# Side-chain changes in a nanobody modelled against YhbY

The site on the bacterial ribosome assembly RNA-binding protein YhbY posed a mixed chemical problem. Nonpolar side chains lay beside polar groups and exposed backbone, so a binder had to cover a greasy surface while replacing the hydrogen bonds that its polar neighbours would otherwise make with water. All structures and outcomes described here were computed, and none was measured.

Target sequence: MTSKQRAFLKGLAANIEPVLQIGKSCVTPELTNAVAETFNTRELVKLHILQNCTDDGREMAQVLAERTGSEVVQVIGSMIVLYKADKKNPKILLPGVKYPKERPTDTKKAVAKKPTTKR

Starting nanobody (VHH) sequence: QVQLVESGGGMVQPGGSLRLSCAASGFTVSHNGMSWVRRAPGKGPEWVSTILSKGGRTSYADSVKGRFTISRDNAKNTLYLQMNSLKPEDTALYYCATFLVEGGKQTMHWGQGTQVTVSS

Backbone model:
Amino acid sequence: MTSKQRAFLKGLAANIEPVLQIGKSCVTPELTNAVAETFNTRELVKLHILQNCTDDGREMAQVLAERTGSEVVQVIGSMIVLYKADKKNPKILLPGVKYPKERPTDTKKAVAKKPTTKR
Amino acid sequence: QVQLVESGGGMVQPGGSLRLSCAASGFTVSHNGMSWVRRAPGKGPEWVSTILSKGGRTSYADSVKGRFTISRDNAKNTLYLQMNSLKPEDTALYYCATFLVEGGKQTMHWGQGTQVTVSS
């Protein structure tokens, strides 16, 4: 992930509420599975680290990312943001990435909405 | 049925000002974080600014800090971007964007965009 892509995702991630919490057991196989399942319906996932988890937030984010095939976007305060592209049907179009869909917008431009850049 | 409609773009000289509007329908602006994203000619999307739900905390890309101000009018369900001290590099198609959870799925919504052109 480039620094431009990470900055883009960080900016968008401010719009997202945490959907998972990390409790006193910190990172567990159960939490890891919950993160993986959440990526079935989302590309950006925010987790809230509860005060009863004292493990390092950066380390937990890295473990979760490795185990779920996602990438760490941000670790700030008690929040972790992870990103995993839906390769079949991406909903967040990153700067500098070409997406393989056969749409009128499969020209050289990233798609922000319905295709307006063709013809 | 969610709809975002941007307006207020136009042509302006360097140093000028514009105010963009984003009229939202099908959801409540105050209950969602809202963002401005822009796309310069030949470039991918760039995040510009975000305003959080309730409380109205704001954040800005470094390239626009001190020049742009994001705001909203909850009674009108409308998001704004006040752009001052405009530069040629601010030339772009500007979109408002939000995330909504619909039927358990996270969906990103964008409007059609409004063109801002800054040139002499």
């Amino acid at each position: 992930m480039t620094s431009k892509q990470r900055a883009f995702l960080k900016g968008l991630a401010a719009n997202i509420e945490p959907v998972l919490q990390i409790g006193k057991s910190c990172v567990t196989p159960e939490l890891t599975n919950a993160v993986a399942e959440t990526f079935n319906t989302r590309e950006l996932v925010k987790l809230h680290i509860l005060q009863n988890c004292t493990d390092d937030g950066r380390e937990m984010a890295q473990v979760l990312a490795e185990r779920t095939g996602s990438e760490v976007v941000q670790v700030i305060g008690s929040m972790i943001v992870l990103y995993k592209a839906d390769k079949k049907n991406p909903k967040i179009l990153l700067p500098g990435v070409k997406y393989p869909k056969e749409r009128p917008t499969d020209t050289k431009k990233a798609v922000a909405k319905k295709p307006t850049t063709k013809r | 049925q969610v709809q975002l409609v941007e307006s207020g773009g136009g042509m302006v000289q360097p140093g000028g000002s514009l105010r963009l509007s984003c009229a939202a329908s099908g959801f409540t602006v105050s209950h969602n974080g809202m963002s401005w994203v822009r796309r310069a000619p030949g470039k991918g999307p760039e995040w510009v600014s975000t305003i959080l739900s309730k409380g109205g905390r704001t954040s800005y890309a470094d390239s626009v800090k001190g020049r742009f101000t994001i705001s909203r009018d909850n009674a009108k369900n409308t998001l704004y971007l006040q752009m001052n001290s405009l530069k040629p590099e601010d030339t772009a198609l500007y979109y408002c964007a939000t995330f909504l959870v619909e039927g358990g799925k996270q969906t990103m919504h964008w409007g059609q965009g409004t063109q801002v052109t800054v040139s002499s």

Numbering is sequential along each chain and follows no antibody scheme. In the starting model, binder framework residues Val37, Pro45 and Trp47 gathered around target Phe8. Among the binder's complementarity-determining regions (CDRs), CDR1 hydrogen-bonded to target Asn15, and CDR2 met Gly11 and Ala14. CDR3 covered the target's nonpolar patch of Leu12, Ile16, Leu44 and Ile92 and ran along its Thr41–Leu44 segment. All mutations were in the binder.

## Round 1: Gln106Lys

Once Gln106Lys was introduced, the binder was predicted to bind far more loosely than the starting design, which remained the running best. Gln106 in CDR3 had paired backbones with target Thr41, rested against Arg42 and hydrogen-bonded to the backbone of Glu43 and Leu44. The variant could not be placed reliably on the target. An amide both donates and accepts hydrogen bonds, so lysine, whose side chain only donates, probably could not reproduce this arrangement.

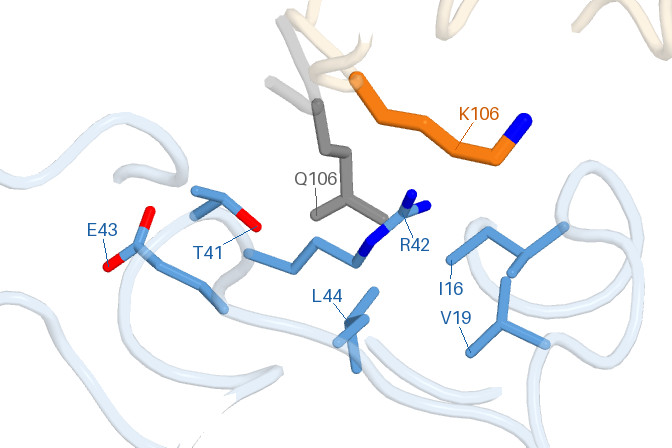
Gln106Lys on the earlier pose, with the old side chain gray, the new one orange and target Ile16, Val19 and Thr41–Leu44 blue. Dashes in these pictures mark polar contacts in a single prediction; only those that persist from model to model count as bonds in the text.

## Round 2: Ser53Thr

Ser53Thr produced predicted binding roughly equivalent to that of the running best and was not kept. The pose shifted, but neither residue made a lasting target contact from this CDR2 position, which may explain why the extra methyl group mattered little.

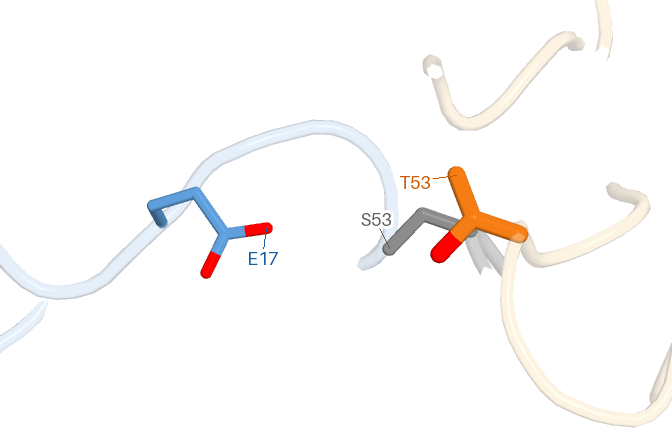
Ser53Thr with target Glu17.

## Round 3: Ser35Leu + Val101Thr

The binder with Ser35Leu + Val101Thr fell far below the running best in predicted binding and was discarded. Ser35 in CDR1 had hydrogen-bonded to target Asn15, while Val101 in CDR3 had only grazed Arg42. No dependable pose emerged. Replacing a bonded hydroxyl with bulky hydrocarbon was a plausible cause, although the mutations were not separated.

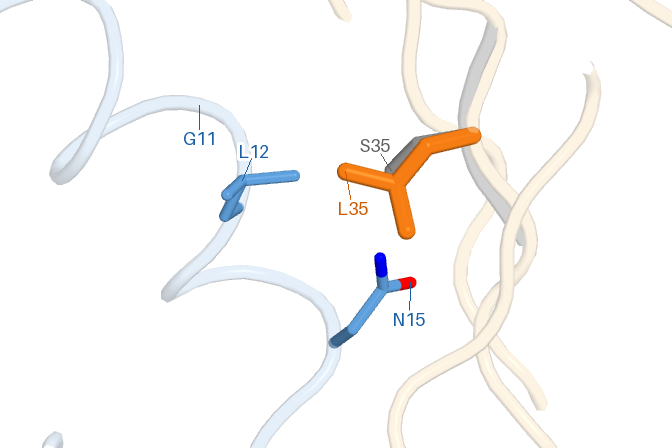
Ser35Leu on the earlier pose, with target Gly11, Leu12 and Asn15.

## Round 4: Ser35His

Ser35His left the modelled hold on the target much looser, and serine was retained. The serine had bonded to target Asn15, whereas the histidine variant had no well-defined placement. Histidine can also form hydrogen bonds, so the likelier difficulty was fitting its ring against the target helix.

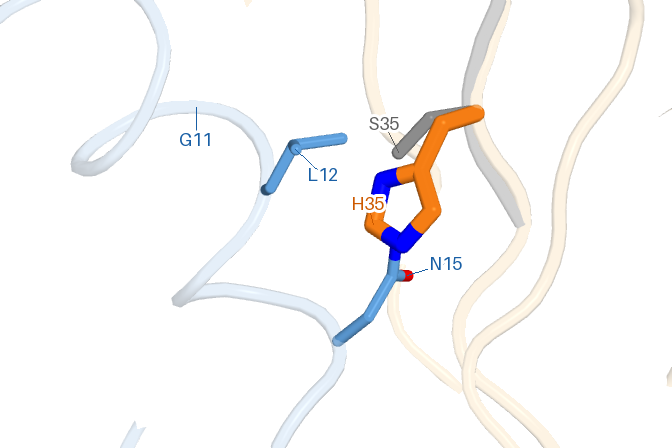
Ser35His on the earlier pose, with target Gly11, Leu12 and Asn15.

## Round 5: Met108Val

The Met108Val mutation left predicted affinity about unchanged and was not carried forward. In CDR3, methionine had lain against target Leu12, while valine met Lys91 in a shifted pose. One modest packing contact appeared to substitute for another.

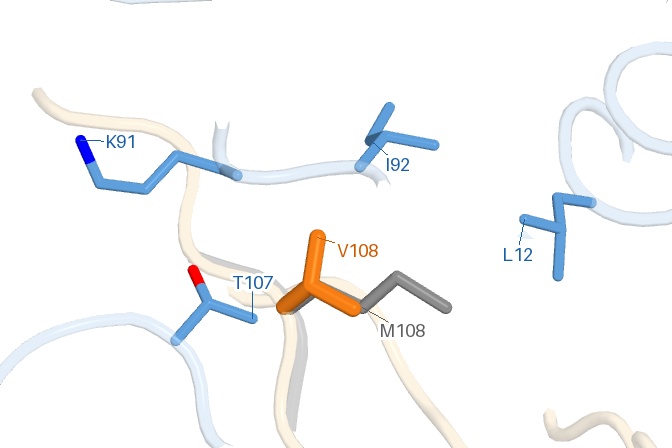
Met108Val with target Leu12, Lys91 and Ile92.

## Round 6: Ser35Gln + Gln106Asn

When Ser35Gln + Gln106Asn was introduced, computed binding weakened sharply, and the pair was dropped. The original residues had bonded to target Asn15 and the Thr41–Leu44 backbone, respectively, but the variant gave no trustworthy complex. Both replacements were polar, suggesting a problem of reach: too long at position 35, too short at 106, or both.

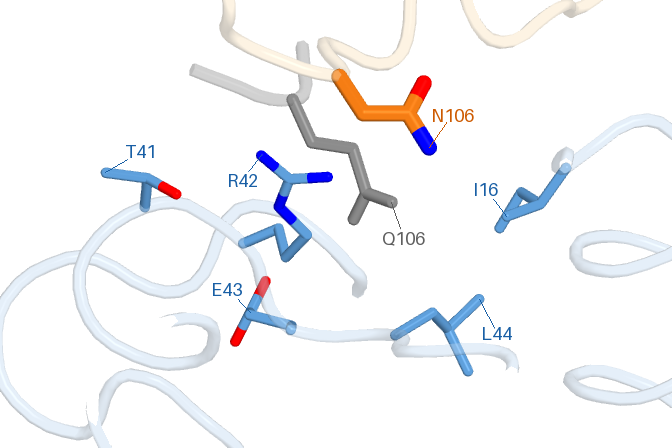
Gln106Asn with target Ile16 and Thr41–Leu44.

## Round 7: Ser35Lys

With Ser35Lys in place, the binder was predicted to bind far more loosely, so the starting design again stood. The pose in which serine bonded to target Asn15 gave way to an uncertain one. Like histidine, the long, charged lysine probably needed more room than this position offered.

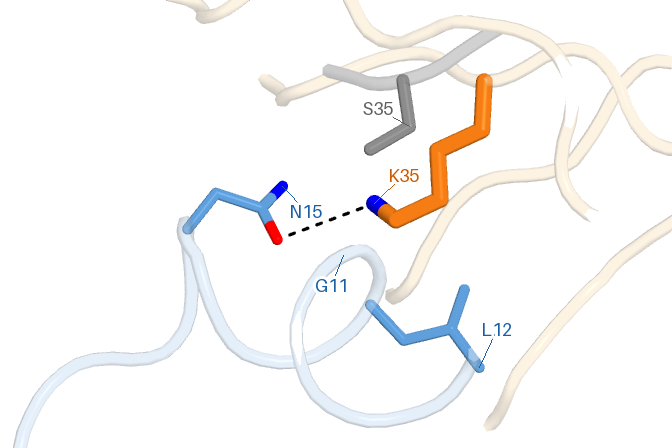
Ser35Lys with target Gly11, Leu12 and Asn15.

## Round 8: Val101Phe

Val101Phe produced tighter predicted binding and became the running best. Where valine had only brushed target Arg42, phenylalanine packed against both Thr41 and Arg42. Its ring probably bridged a gap to their nonpolar portions. As the pose adjusted, binder Trp47 gained a hydrogen bond to the backbone of target Gly11, and binder Phe99 gained contact with target Asn15.

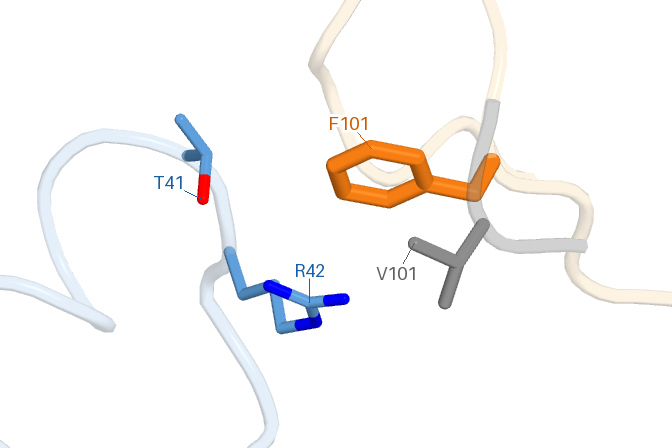
Val101Phe with target Thr41 and Arg42.

## Round 9: Gly33His + Ser53Leu

The binder with Gly33His + Ser53Leu was predicted to underperform the running best by a wide margin and was set aside. Gly33 in CDR1 had lightly touched target Asn15, as Ser53 had Glu17. The variant found no reliable orientation. Added bulk or lost glycine flexibility may have been responsible, but such faint contacts did not settle the cause.

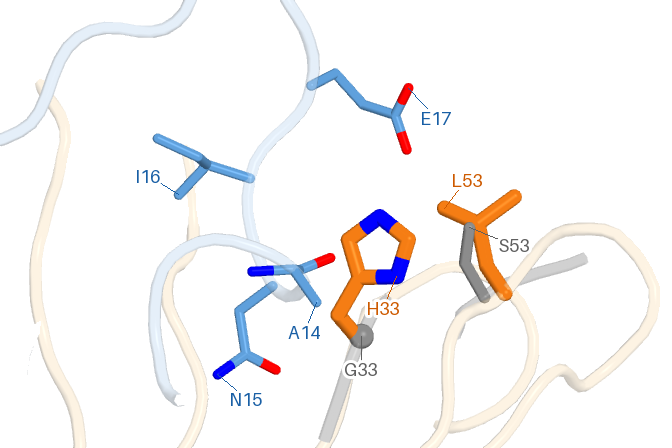
Gly33His + Ser53Leu on the earlier pose, with target Ala14–Glu17.

## Round 10: Phe101Gln + Met108Ile

Phe101Gln + Met108Ile left the computed hold much looser, and neither mutation was kept. Gln101 gave up the ring's packing on target Thr41 and Arg42 and merely skimmed Glu17 and Val19. Ile108 retained target Ile92 but exchanged Leu12 for Lys91, and in the shifted pose binder Phe99 lost target Asn15. Removal of the ring probably contributed, though its share was not isolated.

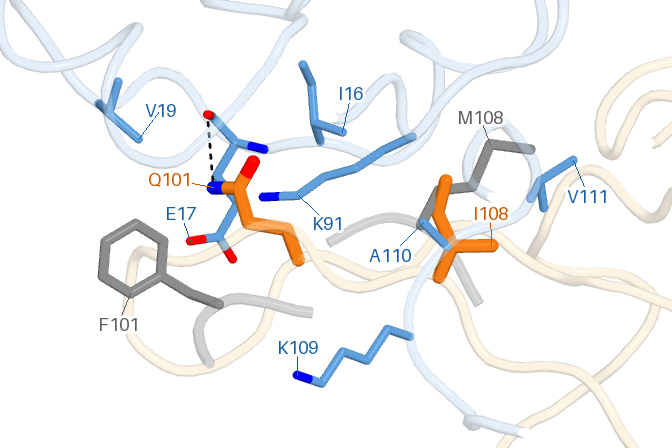
Phe101Gln + Met108Ile with target residues including Ile16, Glu17, Val19 and Lys91.

## Round 11: Ser53Arg + Phe99Asn

The Ser53Arg + Phe99Asn pair severely compromised predicted affinity and was rejected. Phe99 in CDR3 had contacted target Leu12, Asn15, Ile16, Leu44 and Ile92, whereas Ser53 had scarcely reached Glu17. No convincing complex remained. A small, polar asparagine would be expected to cover the nonpolar patch poorly, although the arginine may also have interfered.

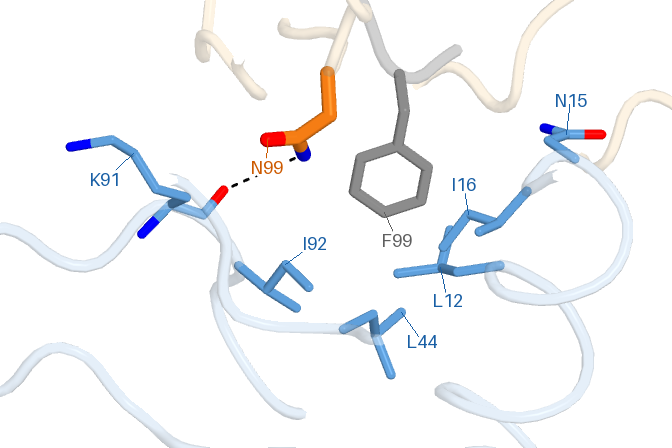
Phe99Asn with target Leu12, Asn15, Ile16, Leu44, Lys91 and Ile92.

## Round 12: Lys105Thr

When Lys105Thr was introduced, predicted binding weakened, and lysine stayed. This CDR3 lysine had made only glancing contact with target Asn40, Thr41 and Asp86. Threonine settled against target Lys91, but the pose moved and binder Phe101 lost target Thr41. The cost may have come from that loss, or from removing a positive charge near target Asp86.

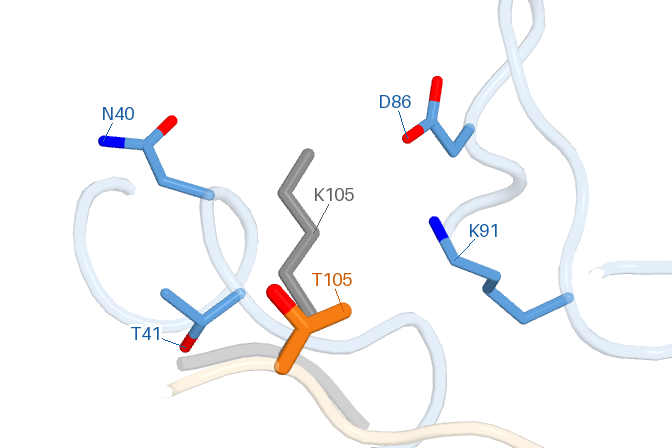
Lys105Thr with target Asn40, Thr41, Asp86 and Lys91.

## Round 13: Phe101Val + His109Val

Once Phe101Val + His109Val was applied, the binder was predicted to bind more loosely, and the running best was unchanged. Restoring valine reduced the packing on target Thr41 and Arg42 to a marginal touch on Arg42. Position 109 in CDR3 had no persistent target contact with either residue. The result mirrored round 8 and pointed to the missing ring, without excluding an indirect effect of His109Val.

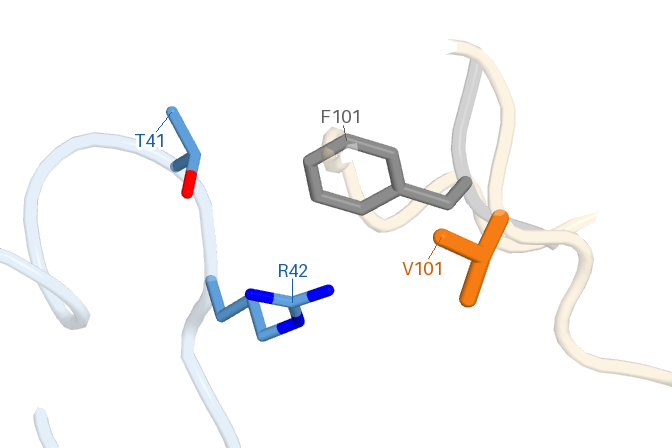
Phe101Val with target Thr41 and Arg42.

## Round 14: Phe101Trp

Phe101Trp produced far looser modelled binding than the running best and was not retained. Tryptophan still lay against target Arg42 but lost Thr41. The pose shifted, and binder Gln106 lost its hydrogen bonds to the backbone of target Glu43 and Leu44. The larger ring seemed to displace CDR3, suggesting an upper limit on size here.

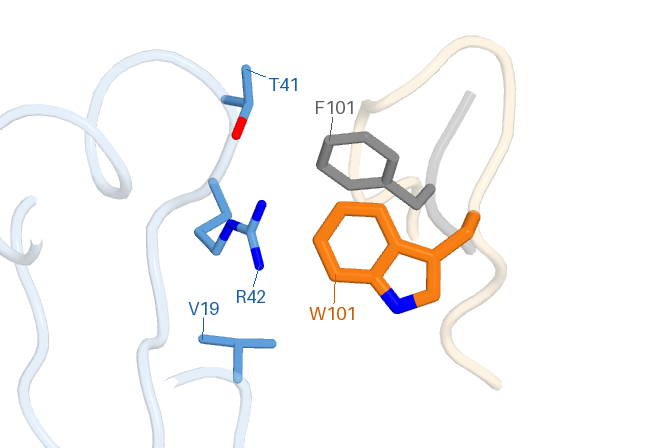
Phe101Trp with target Val19, Thr41 and Arg42.

## Round 15: Leu52Lys

The binder with Leu52Lys was predicted to outbind the running best, and the mutation was carried forward with Val101Phe. The pose shifted, but this CDR2 residue rested on target Ala14 both before and after, so the contacts did not explain the gain. Lysine may have preserved the packing through its methylene groups while presenting a better-solvated tip to water.

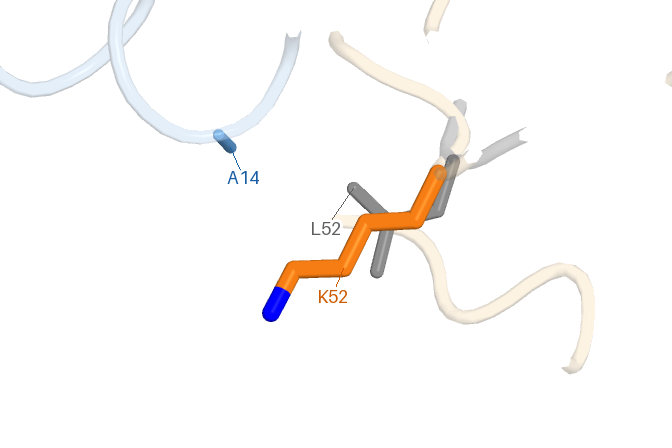
Leu52Lys with target Ala14.

## Round 16: Ser53Ala + Met108Phe

Ser53Ala + Met108Phe left the predicted hold tighter, and both mutations joined the running best. Methionine had contacted target Leu12, whereas phenylalanine spanned Leu12, Lys91 and Ile92 in an adjusted pose. Ala53 gave up serine's faint contact with target Glu17. Broader nonpolar coverage by the ring was a reasonable explanation, but neither mutation was tested alone.

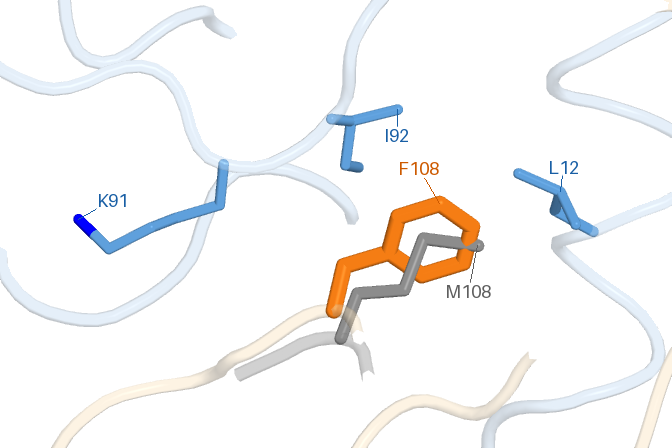
Met108Phe with target Leu12, Lys91 and Ile92.

## Round 17: Lys52Ile + Phe99Tyr

The Lys52Ile + Phe99Tyr pair greatly reduced predicted affinity and was discarded. Lys52 had met target Ala14, and Phe99 had covered Asn15 and the nonpolar patch, but the variant could not be positioned with confidence. Tyrosine may have pushed an unpartnered hydroxyl into that patch, or branched isoleucine may have fitted poorly beside the helix.

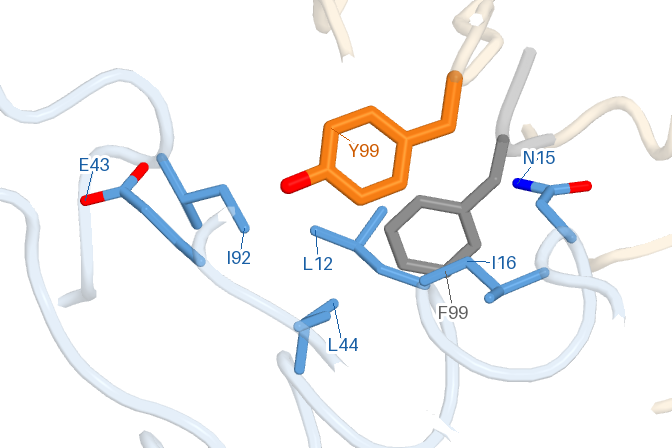
Phe99Tyr with target Leu12, Asn15, Ile16, Glu43, Leu44 and Ile92.

## Leu52Lys + Ser53Ala + Val101Phe + Met108Phe

The best design overall came from round 16 and was predicted to bind far better than the start, with a confidently modelled interface.

Final sequence: QVQLVESGGGMVQPGGSLRLSCAASGFTVSHNGMSWVRRAPGKGPEWVSTIKAKGGRTSYADSVKGRFTISRDNAKNTLYLQMNSLKPEDTALYYCATFLFEGGKQTFHWGQGTQVTVSS

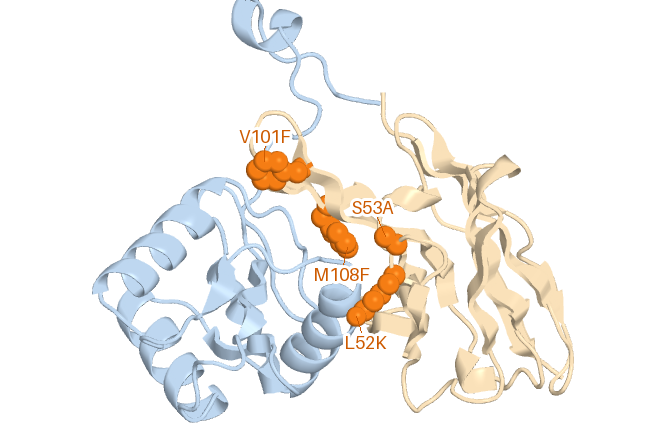
The final complex, with the target pale blue, the binder pale orange and side chains that differ from the start as orange spheres.

## What the predictions favored against YhbY

The predictions favored phenylalanines in CDR3: Phe99 on the target's nonpolar patch, Phe101 against Thr41 and Arg42, and Phe108 across Leu12, Lys91 and Ile92. The evidence was cleanest at binder position 101, where valine appeared too small and tryptophan too large. Support for the other rings came from paired mutations.

Polar contacts favored a small serine at binder position 35 for target Asn15, and glutamine at 106 for the target backbone. Lysine was preferred over leucine at 52 and over threonine at 105. Binder Val37, Pro45 and Trp47 around target Phe8, and binder Thr50 against target Gly11, also carried the interface but were never varied.

The models argued against enlarging binder residue 35, replacing the Gln106 amide with lysine, or overfilling position 101. With less certainty, they also disfavored polar groups at position 99, where a plain aromatic ring appeared to suit the target's nonpolar surface.